A nanobody against a Haladaptatus DUF7344 domain-containing protein

The starting design was a 116-residue nanobody set against a largely helical face of a DUF7344 domain-containing protein from an unclassified Haladaptatus. All structures and binding effects described here are computed estimates that only experiments could confirm.

Target sequence: MSSTNVDNRRLSVETIHELLADRQRRLVLVHLHETDKSTFPLSDLVEVLQVGEDEESKRRARINLLHKHLPKLADYDIVEYDRQDEAVRYRGDTQLETLFEISTFYE

Starting nanobody: QVQLVESGGGLVRTGGSLRLSCAASGSTSSIFSAKWYRQAPGLQREWIATIALFDLADYASSVEGRFTGSRENEETVYLYLNNLEPEDTAVYYCEVRVRQTGRRYWGQGTQVTVSS

The predicted pose of the binder on its target:
Amino acid sequence: MSSTNVDNRRLSVETIHELLADRQRRLVLVHLHETDKSTFPLSDLVEVLQVGEDEESKRRARINLLHKHLPKLADYDIVEYDRQDEAVRYRGDTQLETLFEISTFYE
Amino acid sequence: QVQLVESGGGLVRTGGSLRLSCAASGSTSSIFSAKWYRQAPGLQREWIATIALFDLADYASSVEGRFTGSRENEETVYLYLNNLEPEDTAVYYCEVRVRQTGRRYWGQGTQVTVSS
Repeated sequence: MSSTNVDNRRLSVETIHELLADRQRRLVLVHLHETDKSTFPLSDLVEVLQVGEDEESKRRARINLLHKHLPKLADYDIVEYDRQDEAVRYRGDTQLETLFEISTFYE
Repeated sequence: QVQLVESGGGLVRTGGSLRLSCAASGSTSSIFSAKWYRQAPGLQREWIATIALFDLADYASSVEGRFTGSRENEETVYLYLNNLEPEDTAVYYCEVRVRQTGRRYWGQGTQVTVSS
């Protein structure tokens, strides 16, 4: 089955800064990086982004995840989204994770 | 285990201000996000504010412009209550999501009473 080239997953610094420019996407990435597991239910990420308690807030968080954040991260192979199980697999990126180690202590 | 303590409540007159504090302590107590709620006697608990990493914050319309949340450090979040009205009288609670575990903890609440 397909050969995955690790070098194709290494992101440029400019791409990493673009991914981190969105505050909601940063919050998702910090959660994925810091939680010691590789697979996350979508509902967990919705709770991470949901700022209100009502159904509208939940719907907005879910829409942003499914239509903006997860597709963007998947385009760079940082995550994989399994629609049937509604689960996100975090693949990461070495350069992205190094940057998180530096910034999360002070944010 | 993580312990959450809300503090800073009290009695103030209409138009007054208070600073509420939500502090986490114990092992692995770094705050990912804090959600503030309030509950007046006989009413349902109302969400009023969320403060998360990276300056993400949002507020219920009932308090927007008057209440401001901020993150003091890894274990403490503040909620500044300004221009208080009698209708703001309630017990204020915070719910904290911890960074490393994703677990949620509630405090016991702090009473805010606004007199005419």

With residues numbered sequentially along each chain, the binder's Phe32 in CDR1 and its CDR2 residues Ala52, Leu53, Phe54 and Leu56 clustered around the target's Leu27. The binder's Tyr37, Trp47, Thr50 and Asp58 met the target loop from Val51 to Glu53. In CDR3, Arg97, Arg99 and Arg104 formed salt bridges with the target's Glu34, Asp44 and Glu47.

The first mutant, with phenylalanine in place of Leu53, was predicted to underperform the starting design. Leucine had rested on the target's Leu27, whereas the mutant could not be placed on the target with confidence. A rigid ring may fit this spot less easily than a branched chain.

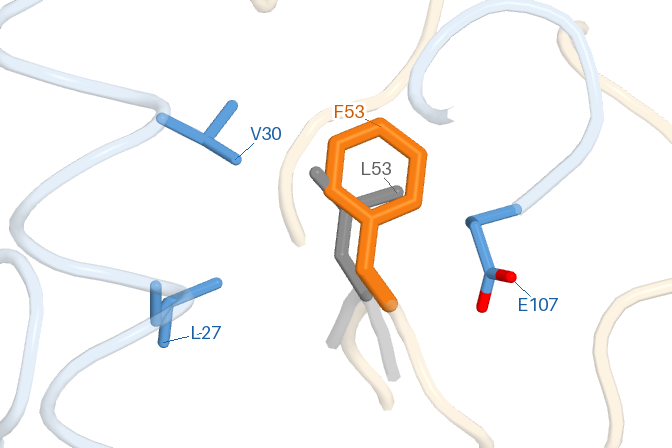
Phenylalanine in place of Leu53, overlaid on the earlier pose near target Leu27, Val30 and Glu107, with the old side chain gray, the new one orange and target residues blue. The close-ups each come from a single predicted structure, whose polar contacts are dashed; a bond that most other predictions lack is treated as absent in the text.

A mutant with tyrosine in place of Leu53 and leucine in place of Arg97 was modelled as a far weaker binder than the starting design. It had no reliable pose. It put another ring beside the target's Leu27 and removed the charge that paired with Asp44 and Glu47, so either change could have contributed.

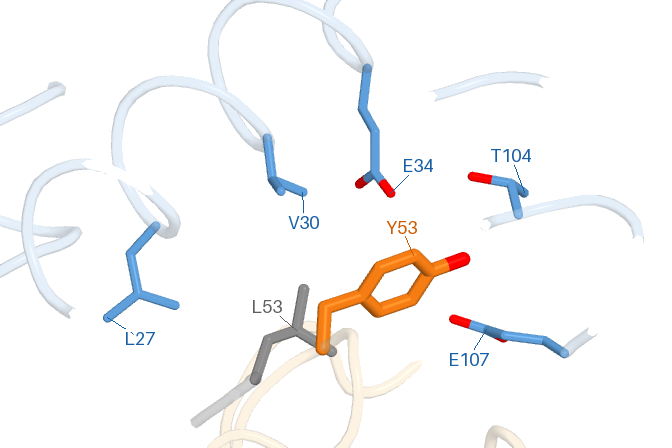
Tyrosine in place of Leu53, with target Leu27, Val30, Glu34, Thr104 and Glu107.

With only leucine in place of Arg97, the binder ranked below the starting design in predicted binding. Its position was again uncertain. Leucine cannot form salt bridges, and presumably left the target's Asp44 and Glu47 without this partner.

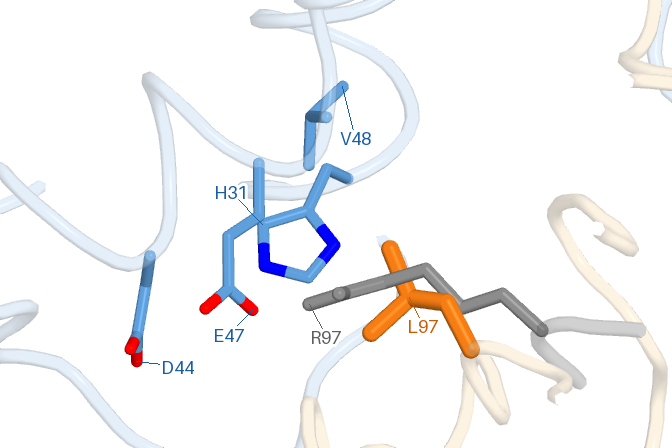
Leucine in place of Arg97, with target His31, Asp44, Glu47 and Val48.

Introduced into the binder, arginine in place of Lys35 compromised the predicted affinity. Lysine had only grazed the target's Glu47, Gln50 and Glu53, and the mutant gave no dependable pose. The charge was unchanged, so the broader arginine tip may have been hard to accommodate.

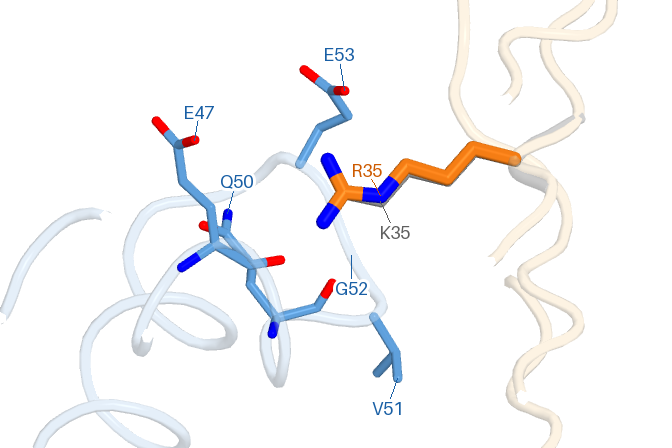
Arginine in place of Lys35, overlaid on the earlier pose near target Glu47 and Gln50 to Glu53.

Binding-wise, the mutant with lysine in place of Arg97 was predicted to be impaired. It too lacked a convincing pose. Since neither leucine nor lysine could stand in, bridging the target's Asp44 and Glu47 probably depended on arginine's reach and forked hydrogen-bonding tip as well as its charge.

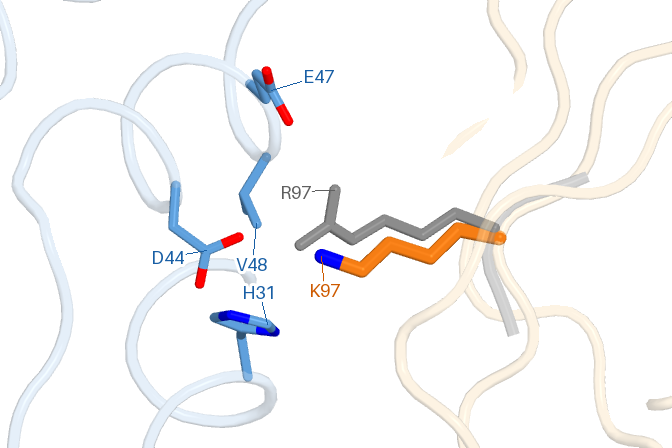
Lysine in place of Arg97, overlaid on the earlier pose near target His31, Asp44, Glu47 and Val48.

With isoleucine in place of Leu56, modelled binding was enhanced, and this mutant became the best design so far. Leucine had touched the target's Arg23, Gln24 and Leu27, while isoleucine kept Arg23 and Leu27. The contacts do not explain the gain, although branching nearer the backbone may have steadied CDR2.

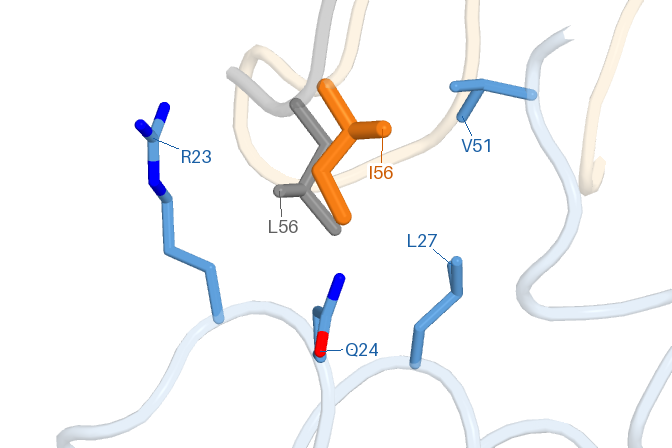
Isoleucine in place of Leu56, with target Arg23, Gln24, Leu27 and Val51.

The mutant with alanine in place of Phe32 was predicted to fall far short of the best design so far. The ring had covered the target's Leu27, Val30, His31 and Val48, and without it no trustworthy pose emerged. A methyl group probably left this mostly hydrophobic patch unfilled.

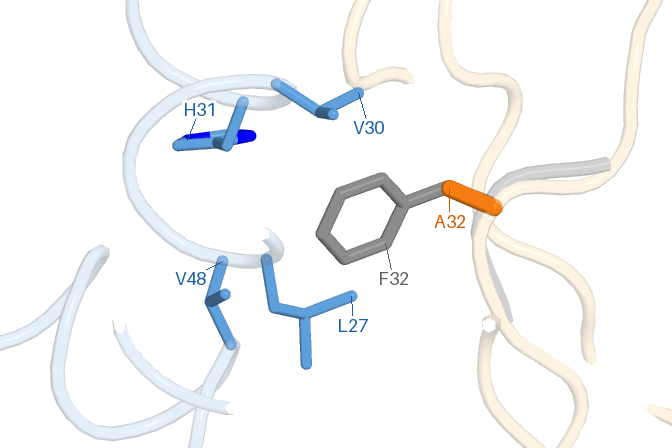
Alanine in place of Phe32, overlaid on the earlier pose near target Leu27, Val30, His31 and Val48.

Set against the best design so far, a mutant with leucine in place of Arg97 and alanine in place of Gln100 was a far weaker binder in the predictions. Its placement was unresolved. Gln100 had merely brushed the target's Glu34 and Thr35, while losing Arg97 had already proved costly in the starting design. Alanine's own share was not isolated.

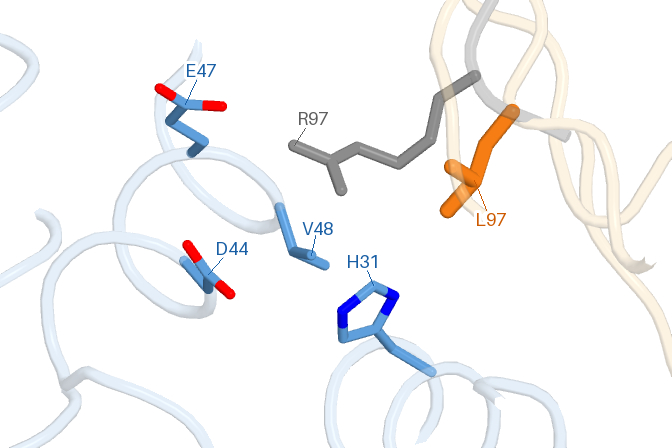
Leucine in place of Arg97, with target His31, Asp44, Glu47 and Val48.

With isoleucine in place of Ser33 and threonine in place of Ala57, the binder ranked above the best design so far in predicted binding, and both changes were kept. Neither original residue had a steady target contact. Ile33 now lay against the target's Val48, while Thr57 still made no lasting contact. Elsewhere, the binder's Lys35 gained a hydrogen bond to the target's Gln50 backbone, Phe54 reached Tyr106 and Arg99 reached Val30, while Leu53 left Leu27. Extra hydrophobic cover on Val48 is a plausible explanation, but neither change was tried alone.

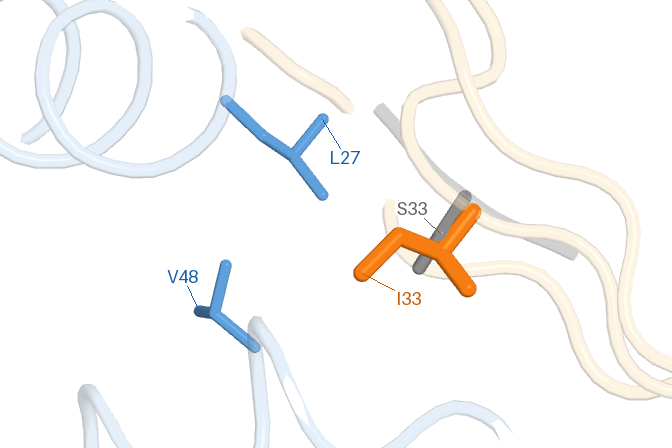
Isoleucine in place of Ser33, with target Leu27 and Val48.

Introduced together, lysine in place of Gln100 and glutamine in place of Arg103 lowered the predicted affinity. Position 100 still only skimmed the target's Glu34 and Thr35, and position 103 had no steady contact before or after. The cost may have been indirect: the binder's Phe54 lost its backbone hydrogen bond to the target's Arg23, Leu53 lost a contact with Tyr106, and Arg99 left Val30.

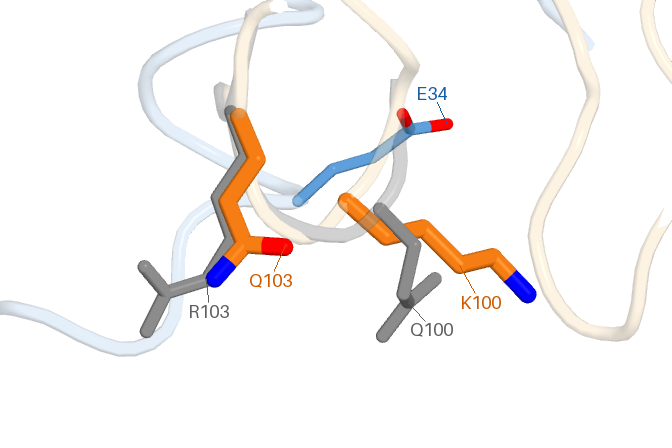
Lysine in place of Gln100 and glutamine in place of Arg103, with target Glu34.

Binding-wise, the mutant with glutamate in place of Ala52 and leucine in place of Ile56 was predicted to be severely impaired. The pose shifted. Glu52 touched the target's Arg26 as well as Leu27, and position 56 traded Arg23 and Leu27 for Arg26. The binder's Phe32 slid from Leu27 and Val48 toward Glu34, and Lys35 lost a salt bridge to Glu53. A larger, charged residue against the target's Leu27 may have forced the move, though the mutant also undid the earlier favorable change at position 56.

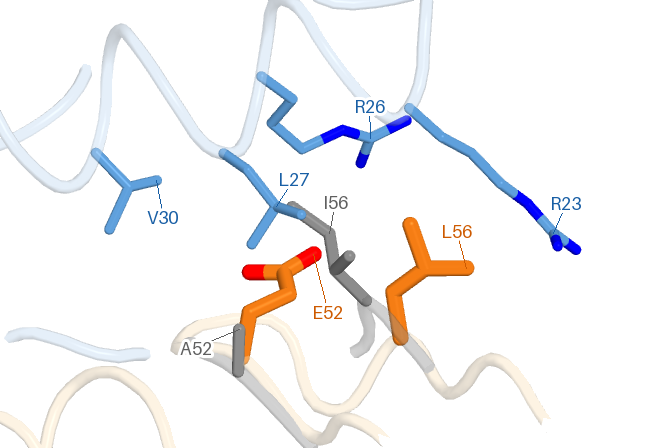
Glutamate in place of Ala52 and leucine in place of Ile56, with the old binder overlaid on the new pose near target Arg23, Arg26, Leu27 and Val30.

With lysine in place of Arg104, modelled binding was reduced. Both side chains formed a salt bridge with the target's Glu47, but the binder's Tyr37 stopped packing against Glu53. The shorter lysine may have supported the surrounding arrangement less well.

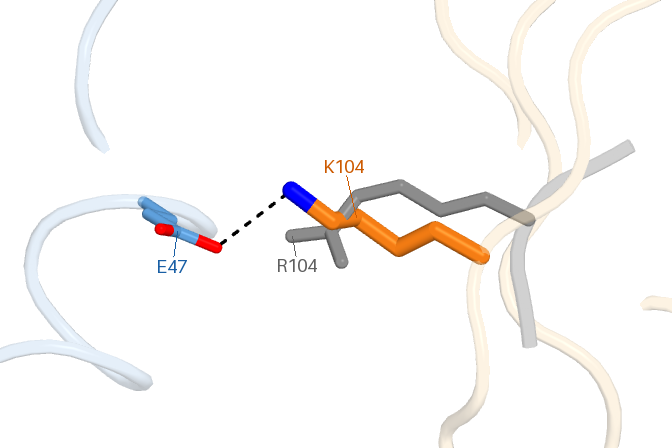
Lysine in place of Arg104, with target Glu47.

The mutant with histidine in place of Lys35 and glutamine in place of Phe54 was predicted to underperform the best design so far by a wide margin. No credible pose was found. Lys35 had bonded to the target's Gln50 backbone and Glu53, and Phe54 had nestled among Arg23, Arg26, Leu27, Val30, Phe105 and Tyr106. A mostly neutral histidine and a polar glutamine seem poor substitutes for those roles, but their effects could not be separated.

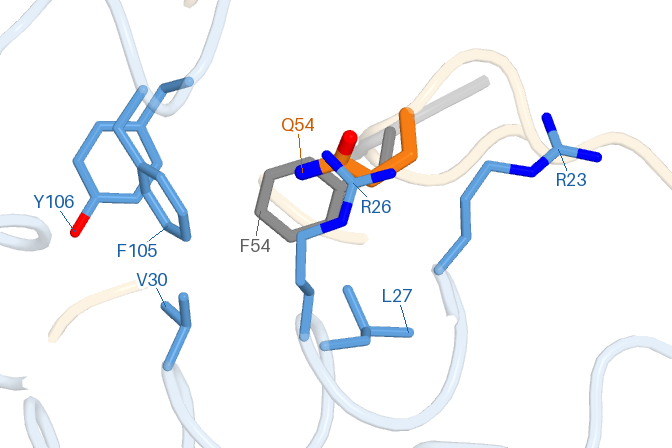
Glutamine in place of Phe54, overlaid on the earlier pose near target Arg23, Arg26, Leu27, Val30, Phe105 and Tyr106.

The mutant with alanine in place of Leu53 was computed to be a far weaker binder than the best design so far. Leucine had leaned on the target's Tyr106, whereas alanine held no steady contact. The binder's Arg97 gained a contact with His31, but Phe32 lost Val48 and Tyr37 lost its hold on Glu53. Together with the aromatic mutants, this suggested that a medium-sized aliphatic side chain here helped seat the whole binder.

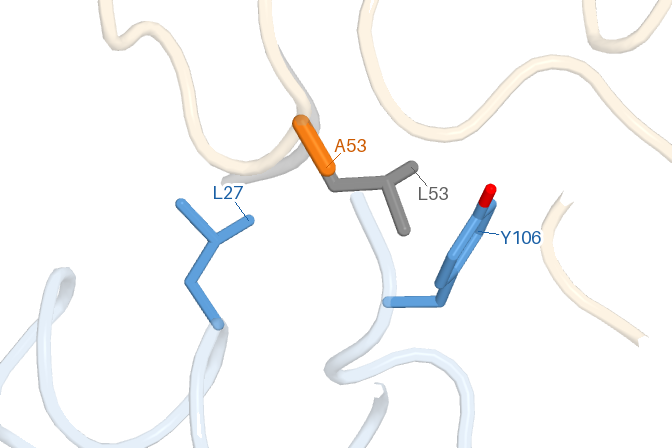
Alanine in place of Leu53, with target Leu27 and Tyr106.

With glycine in place of Asp58, the binder ranked higher in predicted binding and became the best design so far. Aspartate had pressed against the target's Val51, which glycine scarcely reached, and the binder's Lys35 lost its hydrogen bond to Gln50. No new contact accounts for the gain. Removing a negative charge from beside a hydrophobic residue on an acidic surface may have helped.

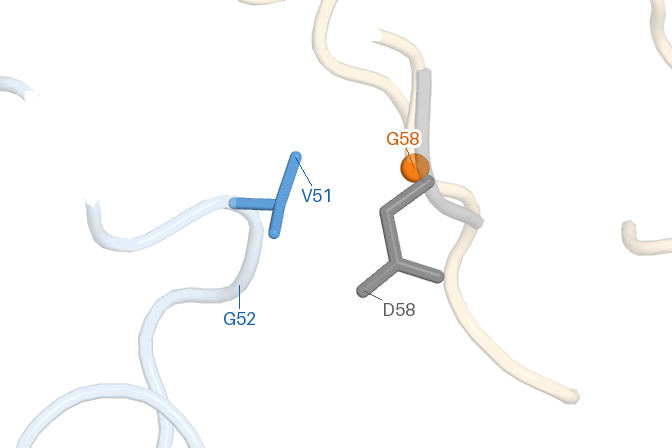
Glycine in place of Asp58, with target Val51 and Gly52.

Introduced alone, lysine in place of Gln100 roughly conserved the predicted affinity and was not kept. Lysine packed against the target's Glu34, which glutamine had only brushed, but formed no salt bridge. The binder's Phe54 exchanged Phe105 and Tyr106 for Glu107, and Arg99 stopped packing against Tyr106. This neutral result hinted that replacing Arg103 had caused the earlier paired loss, although the two mutants had different backgrounds.

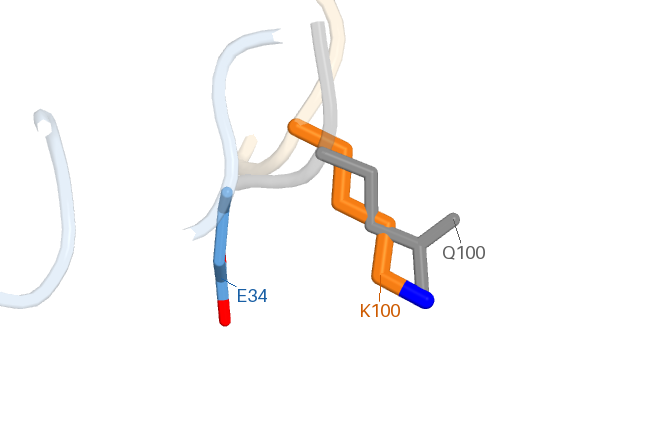
Lysine in place of Gln100, with target Glu34.

The best design overall carried isoleucine in place of both Ser33 and Leu56, threonine in place of Ala57 and glycine in place of Asp58. It was predicted to bind far better than the starting design, with a confidently modelled interface.

Final nanobody: QVQLVESGGGLVRTGGSLRLSCAASGSTSSIFIAKWYRQAPGLQREWIATIALFDITGYASSVEGRFTGSRENEETVYLYLNNLEPEDTAVYYCEVRVRQTGRRYWGQGTQVTVSS

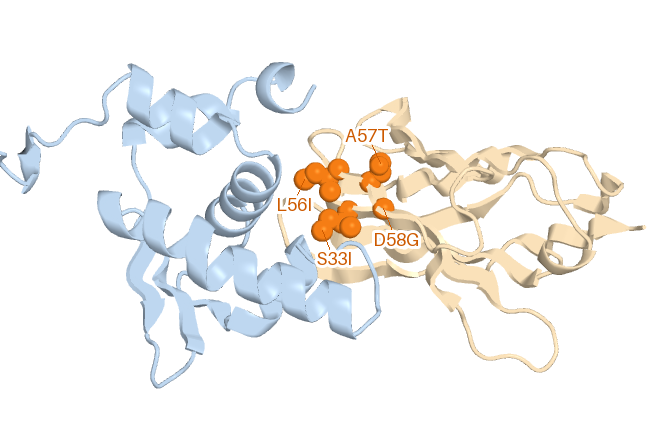
The whole final complex, with the target pale blue, the binder pale orange and the side chains that differ from the start as orange spheres.

The predictions favored hydrophobic cover over the target's Leu27, Val30 and Val48, supplied by the binder's Phe32 and Phe54 with Ile33, Ile56 and a small Ala52 alongside. Leucine was preferred at binder position 53 over alanine or an aromatic ring, even though it had no steady contact in the final model. Around that patch, the target's acids paired with positive binder side chains: Asp44 with Arg97, Glu47 with Arg104, Glu34 with Arg99 and Glu53 with Lys35. The target's Val51 to Glu53 loop lay against the binder's Tyr37, Trp47 and Thr50, with glycine favored over aspartate at nearby position 58. The predictions argued against stripping the aromatic rings, placing a charge against the target's Leu27, or treating lysine and arginine as interchangeable at binder positions 35, 97 and 104.